# Building a helical minibinder against 6-phosphogluconolactonase

The surface covered here centers on one helix of the target, from Ser189 to Arg200. It offers Met190 and Phe198 as greasy footholds and Glu193, Asp197 and Arg200 as charges. Loops frame it: Ala135 and Asp136, Gly145 to Glu150, Asn160 to Pro164, and the tail at Ser226 and Asn227. The target is 6-phosphogluconolactonase from Kiloniella, an enzyme of the pentose phosphate pathway.

Target sequence: MKIVEVKTEDVLYREVVDRTADLLKQEIKSSGRASLILSGGNTPQKYLPALFSIPLDWGKVTITLSDERWVPQEHRDSNEGMIRKCMENYPEAQKAKFISFYFGEKSPVEDANRLERLLIAEAMPFSVALLGMGADGHICSLFPGAVDDEESPKGVCIVNRDAPLHPRISLSYEVVRKLKTPILVLNSSMKVETFYDFRRSGRSTRSPALDELVENQGLIVFQLKSN

The binder is an 88-residue helical minibinder.

Starting sequence: MEEEKLTKEEIFEKLGEIQIKREELQERNEKESEEIEEFHKQGGFKDEKEFKLQLRILLSEFLDKMDDLNNQYKKLQKRLKKIEKEEQ

Here is the predicted structure of the unmutated complex.
Amino acid sequence: MKIVEVKTEDVLYREVVDRTADLLKQEIKSSGRASLILSGGNTPQKYLPALFSIPLDWGKVTITLSDERWVPQEHRDSNEGMIRKCMENYPEAQKAKFISFYFGEKSPVEDANRLERLLIAEAMPFSVALLGMGADGHICSLFPGAVDDEESPKGVCIVNRDAPLHPRISLSYEVVRKLKTPILVLNSSMKVETFYDFRRSGRSTRSPALDELVENQGLIVFQLKSN
Amino acid sequence: MEEEKLTKEEIFEKLGEIQIKREELQERNEKESEEIEEFHKQGGFKDEKEFKLQLRILLSEFLDKMDDLNNQYKKLQKRLKKIEKEEQ
Repeated sequence: MKIVEVKTEDVLYREVVDRTADLLKQEIKSSGRASLILSGGNTPQKYLPALFSIPLDWGKVTITLSDERWVPQEHRDSNEGMIRKCMENYPEAQKAKFISFYFGEKSPVEDANRLERLLIAEAMPFSVALLGMGADGHICSLFPGAVDDEESPKGVCIVNRDAPLHPRISLSYEVVRKLKTPILVLNSSMKVETFYDFRRSGRSTRSPALDELVENQGLIVFQLKSN
Repeated sequence: MEEEKLTKEEIFEKLGEIQIKREELQERNEKESEEIEEFHKQGGFKDEKEFKLQLRILLSEFLDKMDDLNNQYKKLQKRLKKIEKEEQ
């Protein structure tokens, strides 16, 4: 695990963008293609425009998600919808293939089964993943205490149920553990405190997804300096 | 003590209530942490140690409340699964 501390949010986002672009360029050069995992929420909205403005061979990039609310992309809660809105003014970035998590099948399990086949065929192995962490230590939609749908696929993606209104389709714990270059962005003092609190030995409450992530040798943590 | 027998619909309603409470708790934690950070930026705390202590206190309270809600959620999901098996 590599830790990058920065003083300000602006420097944080610039460092994240520059590192992500360099990793994507290296992967395209060495393998002829790259795959990029993006997360939803407020933090990506702050750096995605800058990332999408970077001159890259975007036609060789496949973009997909860390997790998704099981809703159409037009829904206000769609991660895909938010990311596509960030892309709308960047025609070069729009050349990237986008693999959705929502296809409108009869159930989230059917969408997850279709998604798993697409990811294996067209995006894996993943090159770079831009991840966030909740104040409760969750990564993707792998919440502490969440109950997996027993019928979900298990290798690549998982269906997680919360309230009936928004089932989640998420990358699995195994994928998090095996990501080539997961990048974790901690853009607040509280998120930094949460990250280090969950890493303390002997902690009774765990975040299994964060445990998998911190054991990943390729992990890079970009964090805001606490003082 | 065993809880009262709940219908499947009552369990769904309680799960929804817990989800709302978890969202409200996360929103409150975010707001309060921003207030602590802003107070620090204005020189309100004695030193960096005092600032970090306040964040840790807030985090500990938040995680305790989230653990309680998550445990309630797990218990209700177990009961729902049991009811669904009995219906098969």

In the starting model, the binder's second helix does most of the work. Phe51, Leu55, Leu58, Leu59, Phe62 and Leu63 form a nonpolar stripe along the target helix, while Arg56 and Lys81 pair with Glu193 and Glu150. The first helix adds Phe12, Gln19, Gln26, Ser33 and Glu37.

The structures are predictions, and each verdict on binding was read from those modelled interfaces, not from an experiment. "The parent" means the best design so far; substitutions enter it only when the result is predicted to beat it.

## S33H + L63G

This design changed both binder helices. Ser33 sat against the target's Met190, and Leu63 against its Phe198. For binding to the target, S33H + L63G was predicted to be strongly harmful, so the parent stayed as it was. The model gave no reliable placement for either new residue. Glycine has no side chain to cover Phe198, which may have contributed, but the pair cannot be separated here.

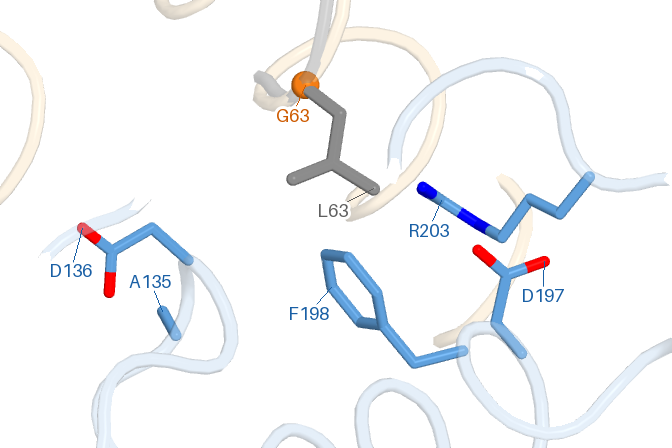
Close-up of L63G, laid onto the earlier design's pose, with the old side chain in gray, the new one in orange and target residues including Asp197, Phe198 and Arg203 in blue. Each close-up shows one of several predicted models, with close polar atoms joined by dashes; the text counts only contacts that most of the models share.

## F51T + F62Y

Both substitutions fell on the second helix. Phe51 lay against the target's Ser189, and Phe62 against Ala135 and Asp136. The F51T + F62Y variant was dropped: it was predicted to bind the target far worse than the parent. Its interface could not be modelled with confidence, so there are no new contacts to compare. Threonine is much smaller than phenylalanine and lacks its ring, a plausible part of the loss, though F62Y may share the blame.

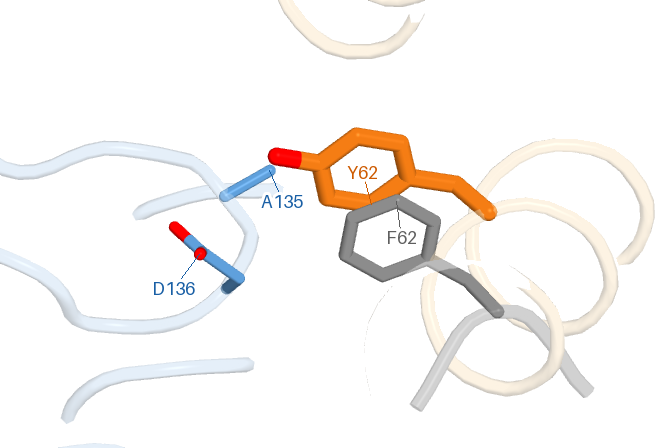
Close-up of F62Y beside the target's Ala135 and Asp136.

## R56N + K81H

These substitutions altered two charged positions. The binder's Arg56 formed a salt bridge with Glu193, although it also lay near the like-charged Arg200, and Lys81 formed one with Glu150. R56N + K81H likely makes a looser binder than the parent, by a plain margin. The prediction did not settle where Asn56 or His81 would go. Asparagine is neutral and cannot replace arginine's charge opposite Glu193, which probably weakened the fit; the share due to K81H is unknown.

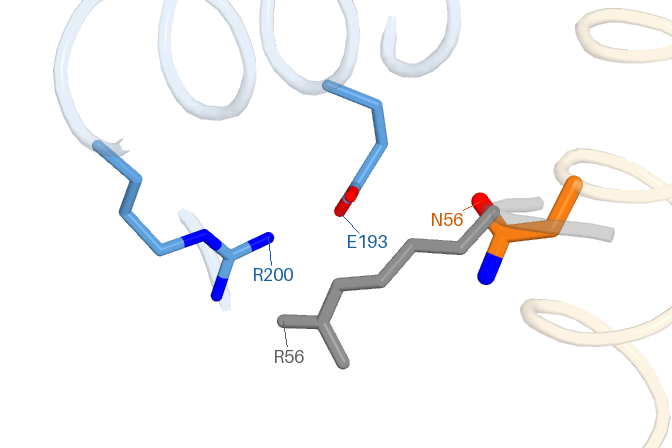
Close-up of R56N near the target's Glu193 and Arg200.

## E48K + F51Q

In the parent, the side chain of Glu48 hydrogen-bonded to the backbone of the target's Asn227 and rested on that residue, while Phe51 covered Ser189. For binding to the target, E48K + F51Q was predicted to be harmful, and by a large margin. Neither replacement had a trustworthy position in the model. Glutamine puts a polar group where an aromatic ring had been, which may have cost nonpolar contact, but E48K reversed a charge at the same time.

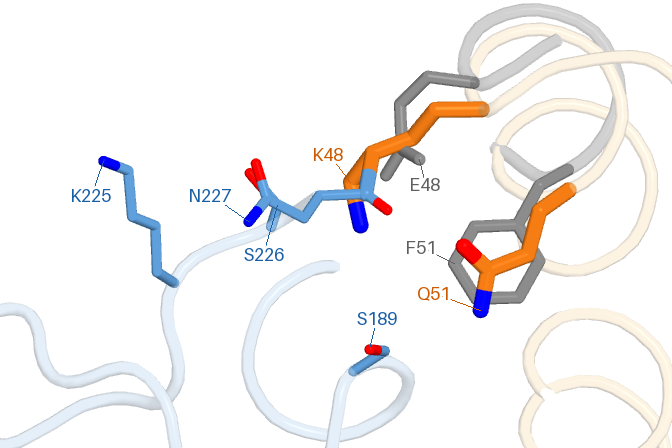
Close-up of E48K and F51Q with the target's Ser189, Lys225, Ser226 and Asn227.

## Q19Y + L59R

Gln19, on the first helix, leaned on the target's Ala163. Leu59, on the second, was among the most connected residues, touching Met190, Glu193, Thr194 and Asp197. The Q19Y + L59R variant was not kept; it was predicted to bind far worse. No dependable contacts emerged for Tyr19 or Arg59. A charged arginine is a poor substitute for leucine against Met190, a likely contributor, although Q19Y was not tested apart from it.

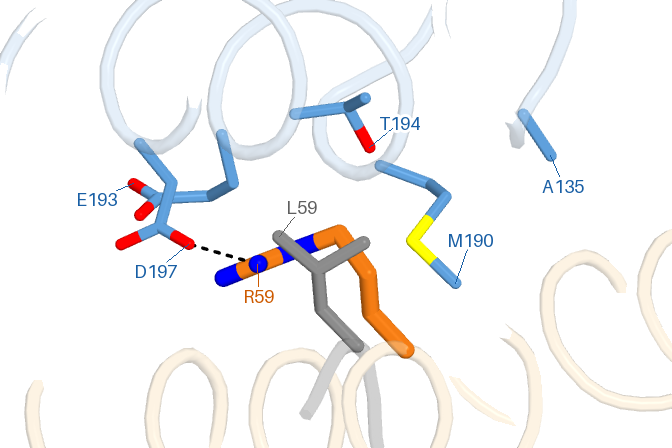
Close-up of L59R among the target's Ala135, Met190, Glu193, Thr194 and Asp197.

## L63Y

Here Leu63, the residue resting on the target's Phe198, was changed alone. L63Y likely makes a much looser binder than the parent. The model could not place Tyr63 reliably. Since nothing else changed, the predicted loss belongs to this substitution; tyrosine's greater bulk and its polar hydroxyl probably suit the spot less well than leucine.

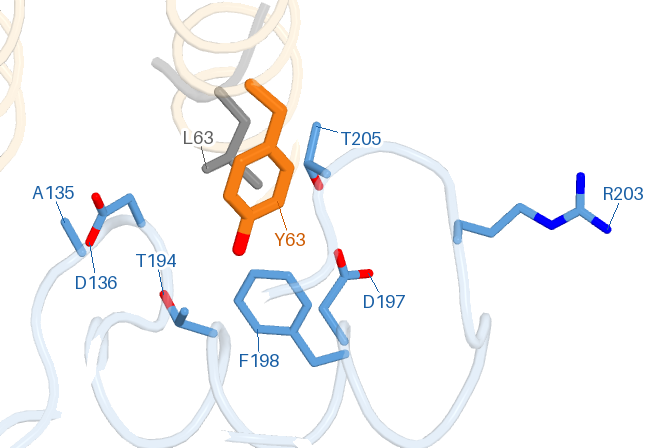
Close-up of L63Y with target residues including Asp197, Phe198, Arg203 and Thr205.

## G16L + L63Y

The same tyrosine was paired with a leucine at position 16 of the first helix, where glycine had only grazed the target's Ala163. Leu63 again began against Phe198. For binding to the target, G16L + L63Y was predicted to be strongly harmful. Once more the interface was too uncertain to read. L63Y alone had fared just as badly, so it probably accounts for much of the loss, and G16L offered no visible rescue.

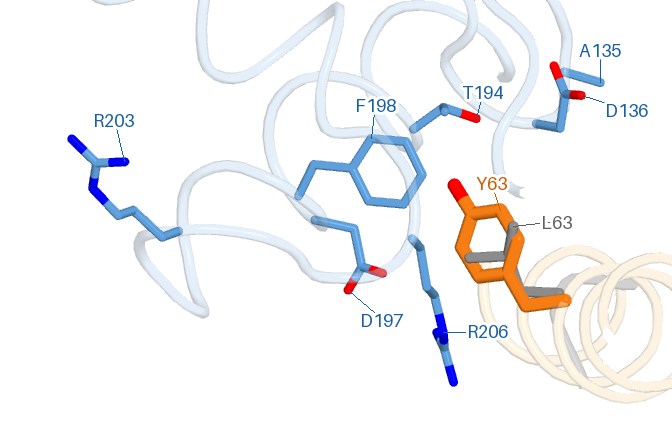
Close-up of L63Y from the paired design, with target residues including Phe198, Arg203 and Arg206.

## L58F

Leu58 sat on the target's Met190, in the middle of the nonpolar stripe. The L58F variant brought no clear gain and no clear loss in predicted binding, and the parent was retained. Phe58 kept the contact with Met190. Nearby, Gln19 reached Asn160, Ile20 reached Leu165, and the side chain of Glu37 exchanged its hydrogen bond to Ser189 for one to the backbone of Met190. Leucine and phenylalanine are both nonpolar, which likely explains why the swap was tolerated.

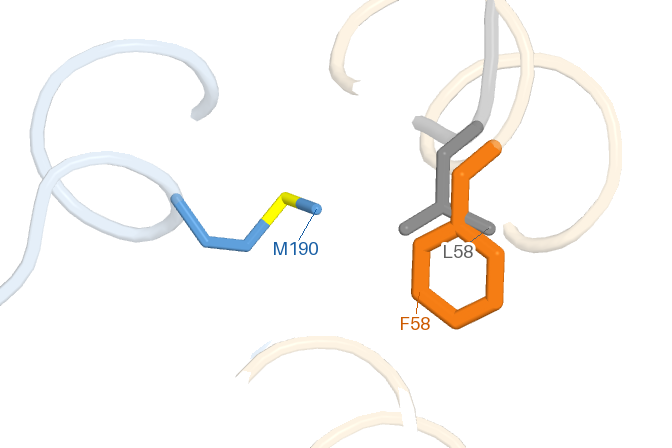
Close-up of L58F against the target's Met190.

## F51I + D67N

Phe51 still covered the target's Ser189, while Asp67, further along the second helix, had no lasting contact. F51I + D67N likely makes a far looser binder than the parent. Neither Ile51 nor Asn67 could be placed with confidence. Isoleucine is nonpolar but has no aromatic ring, so the loss may mean that greasiness alone is not enough at position 51; D67N clouds that reading.

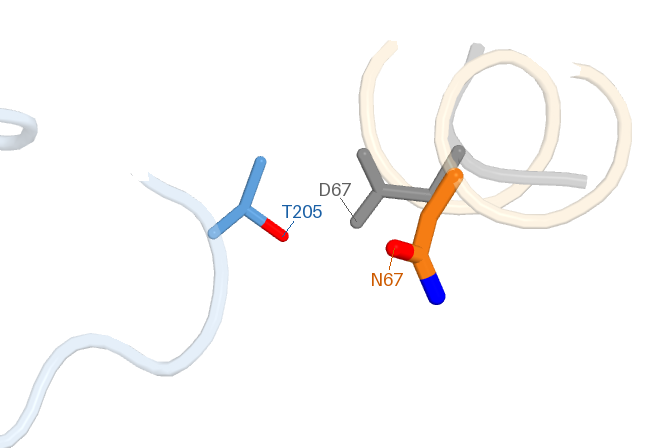
Close-up of D67N near the target's Thr205.

## S60R

Ser60, on the second helix, made no steady contact with the target. For binding to the target, S60R was predicted to be beneficial, by a plain margin, and Arg60 was carried forward. It formed a salt bridge with Asp197, despite lying near the like-charged Arg203. Leu55 also reached Met190, Gln77 hydrogen-bonded to Asp162, and Glu37 moved its hydrogen bond from Ser189 to the backbone of Met190. The simplest reason is charge: a positive side chain now faced a negative one.

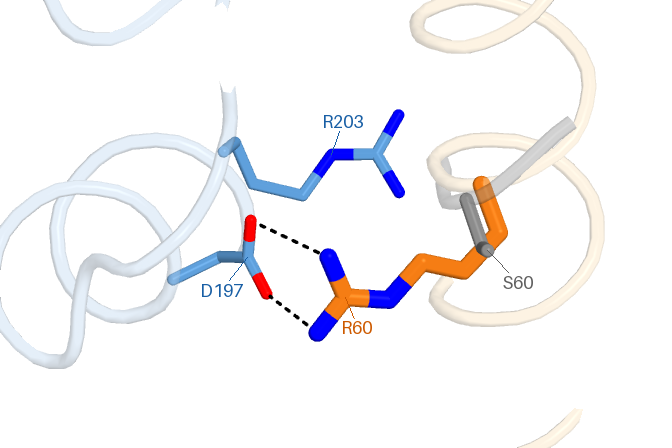
Close-up of S60R with the target's Asp197 and Arg203.

## Q19K + R60N

With Arg60 in the parent, this design replaced it with asparagine and put lysine at position 19. Gln19 now only brushed the loop from Asp162 to Leu165, while Arg60 held its salt bridge to Asp197. The Q19K + R60N variant was rejected, predicted to bind far worse. Lys19 did gain a hydrogen bond to the backbone of Arg161 and contact with Asp162, but Asn60 kept only faint contact with Asp197 and Arg203. Losing the charge pair probably hurt, though it may not explain the full drop.

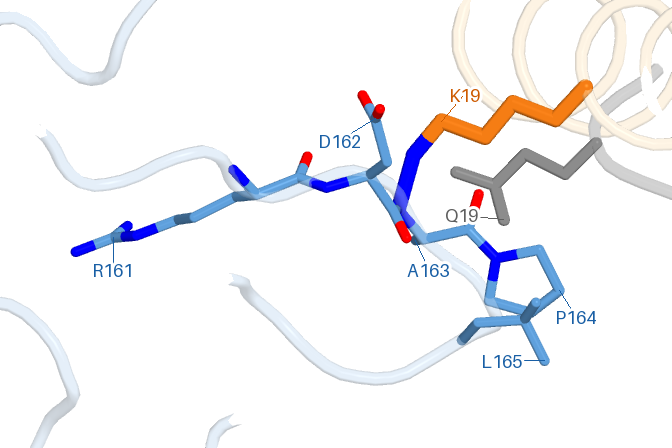
Close-up of Q19K along the target's loop from Arg161 to Leu165.

## L59R + R60S

This design restored the original serine at position 60 and again put arginine at position 59. Leu59 touched Met190, Glu193, Thr194 and Asp197; Arg60 paired with Asp197. L59R + R60S likely makes a much looser binder than the parent. The whole pose shifted. Arg59 still touched Met190, Glu193 and Thr194 but not Asp197, and Ser60 had no steady contact. A hydrogen bond to Asp162 passed from Gln77 to Tyr73. Loss of the Arg60 salt bridge likely contributed, alongside whatever L59R cost.

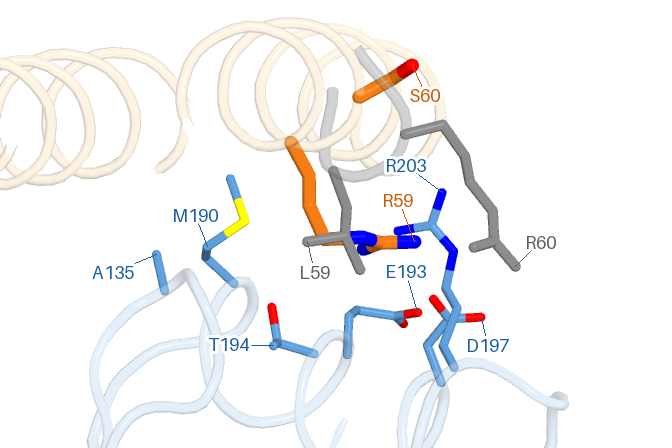
Close-up of L59R and R60S with target residues including Met190, Glu193, Asp197 and Arg203.

## Q19N + L59F

Gln19 had its light touch on the Asp162 to Leu165 loop, and Leu59 its broad contact with the target helix. For binding to the target, Q19N + L59F was predicted to be strongly harmful. The model supported no firm position for Asn19 or Phe59. Phenylalanine is nonpolar like leucine but larger, so size may be the difficulty at position 59; the pairing leaves that open.

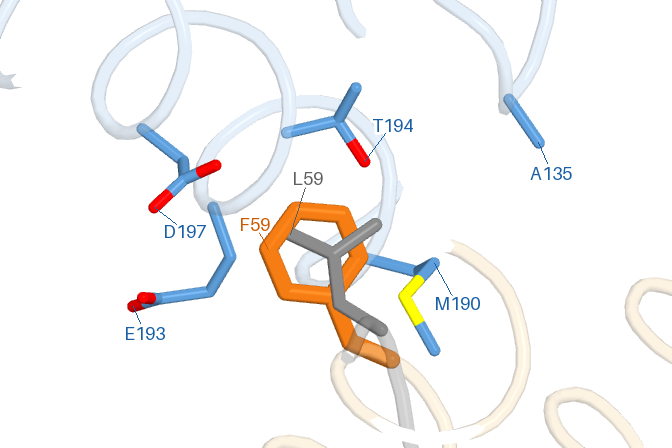
Close-up of L59F among the target's Ala135, Met190, Glu193, Thr194 and Asp197.

## S33P + Q77N

Ser33 rested on the target's Met190, and Gln77 hydrogen-bonded to Asp162. The S33P + Q77N variant was set aside, predicted to bind far worse than the parent. Neither new residue could be located reliably. Asparagine is shorter than glutamine and may fall short of Asp162, but S33P changed the first helix too, and the two effects cannot be told apart.

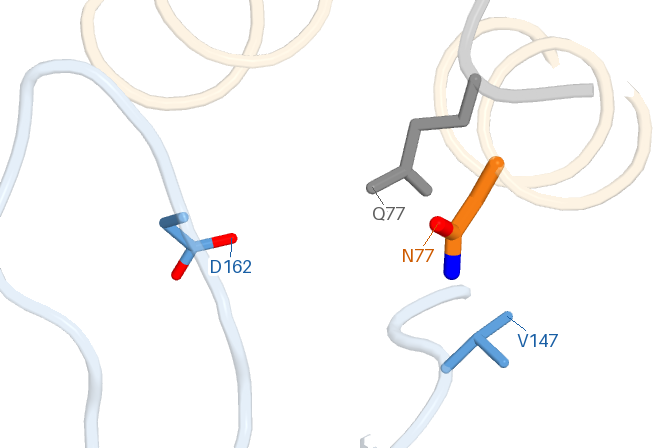
Close-up of Q77N with the target's Val147 and Asp162.

## Q19I + L59H

This design made position 19 greasy and position 59 polar, starting from the same loose contact at Gln19 and the same broad one at Leu59. Q19I + L59H likely makes a far looser binder than the parent. Ile19 settled on Pro164, and His59 kept Met190 and Thr194, adding a hydrogen bond to the latter, but lost Glu193 and Asp197. Histidine's polarity probably suits this nonpolar stripe poorly, even with the extra hydrogen bond.

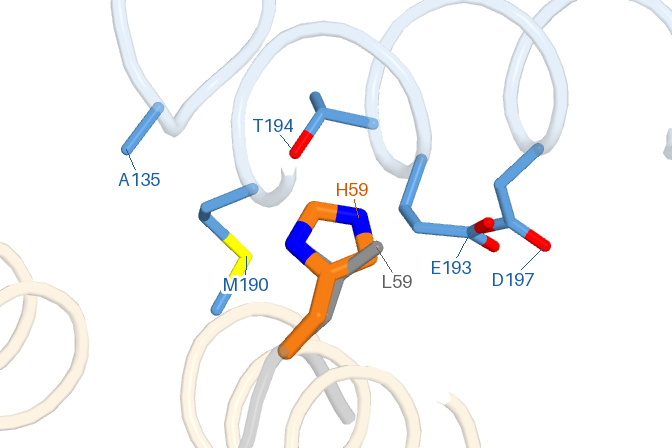
Close-up of L59H among the target's Ala135, Met190, Glu193, Thr194 and Asp197.

## Q19N + E48V

Asparagine returned at position 19, this time with valine at 48. Gln19 only skimmed the Asp162 to Leu165 loop, and Glu48 made similarly slight contact with Ser226 and Asn227. For binding to the target, Q19N + E48V was predicted to be beneficial, by a plain margin, and both entered the parent. Asn19 hydrogen-bonded to Asp162 and lay against it; Val48 rested on Asn227. Ile20, Glu23 and Gln77 also gained contact with Pro164, Leu165 and Val147. Asparagine's polar side chain suits Asp162, a likely help, though the gain belongs to the pair.

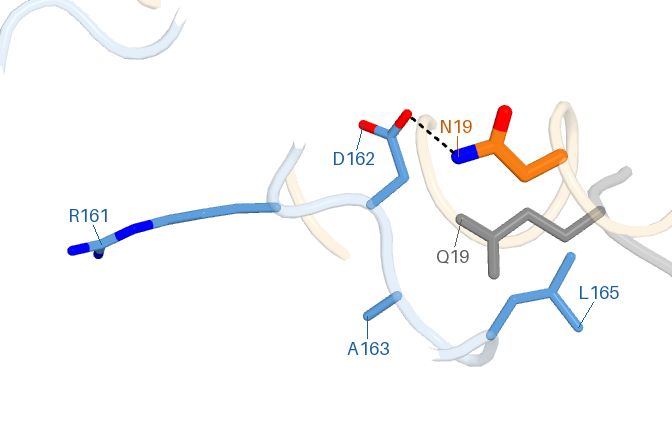
Close-up of Q19N with the target's Arg161, Asp162, Ala163 and Leu165.

## L15F

Leu15, on the first helix, made slight contact with the target's Ala163. The L15F variant was predicted to bind about as well as the parent, no better and no worse, so leucine stayed. Phe15 had no steady contact, and Ile20 and Gln77 lost theirs with Pro164 and Val147. Those losses would suggest a weaker design, so the contacts do not explain the even result.

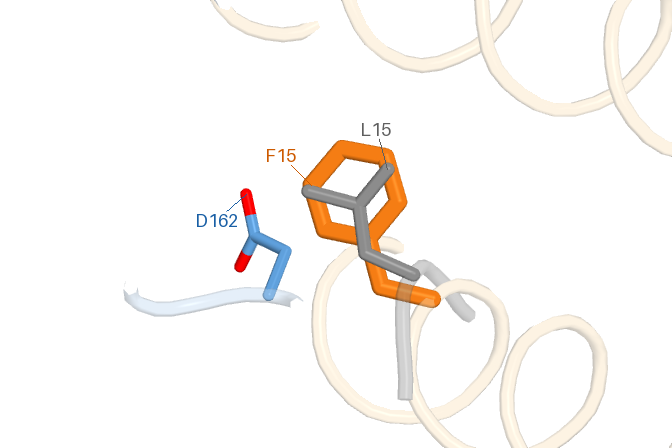
Close-up of L15F near the target's Asp162.

## Q26T + Y73D

Gln26 hydrogen-bonded to the target's Asp136, and Tyr73 both hydrogen-bonded to Asp162 and lay against it. Q26T + Y73D likely makes a tighter binder than the parent, by a plain margin, and both substitutions were kept. Thr26 had no steady contact, and Asp73 only grazed Arg161. Phe12 regained Pro164 and Arg22 settled against Arg161 despite their like charges, while Ile20, Glu23 and Gln77 lost contacts. Asp73's negative charge may suit Arg161 better than tyrosine did, but the contacts explain the gain only in part.

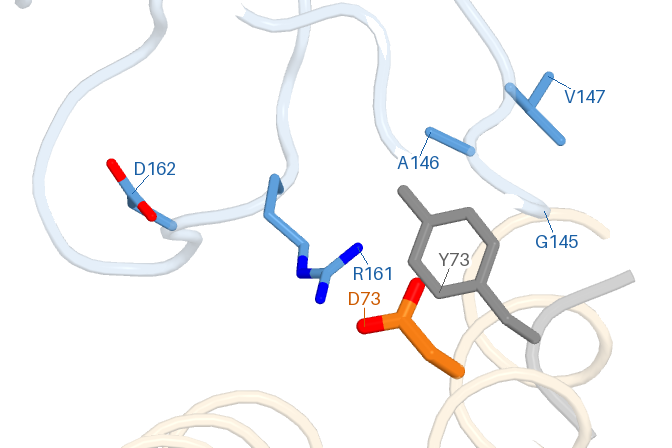
Close-up of Y73D with target residues including Val147, Arg161 and Asp162.

## The finished design

The best design overall is this last one, carrying Q19N, Q26T, E48V, S60R and Y73D. It is predicted to bind far better than the starting design, through a confidently modelled interface.

Final sequence: MEEEKLTKEEIFEKLGEINIKREELTERNEKESEEIEEFHKQGGFKDVKEFKLQLRILLREFLDKMDDLNNQDKKLQKRLKKIEKEEQ

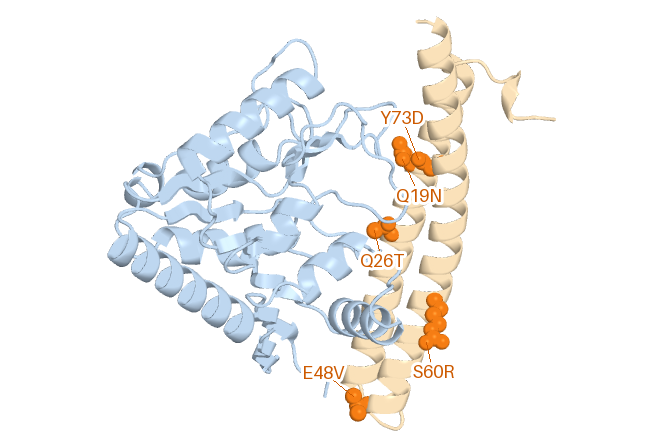
The whole final complex, with the target in pale blue, the binder in pale orange and the side chains that differ from the start shown as orange spheres.

## What this target wants from a binder

The predictions favor a nonpolar stripe on the second helix, set against Ser189, Met190 and Phe198. Leucine at 63 is the best-supported part: tyrosine failed there even alone. Leucine at 59 looks nearly as important, since arginine, phenylalanine and histidine all accompanied large losses, though always with a partner. Phenylalanine at 51 follows the same pattern against threonine, glutamine and isoleucine. Position 58 is more forgiving, accepting leucine or phenylalanine.

Around that stripe, the predictions favor matched charges. Arginine at 60 facing Asp197 is the clearest case, because S60R helped on its own. Arg56 opposite Glu193 and Lys81 opposite Glu150 are worth keeping, though they were only tested together. In the final model, Asp64 and Asp67 also pair with Arg206.

At the loop from Asn160 to Pro164, a small polar residue such as asparagine at 19 appears to suit, hydrogen-bonding in the final model to the backbone of Asp162 and Ala163. Its benefit came with E48V, and it did not rescue L59F. Valine at 48, and threonine and aspartate at 26 and 73, likewise succeeded only in pairs.

What to avoid is polar or oversized replacements in the leucine stripe, loss of the ring at 51, and neutral residues where a charge pair exists. New contacts alone are no guarantee: Lys19 and His59 both gained hydrogen bonds in designs predicted to bind far worse.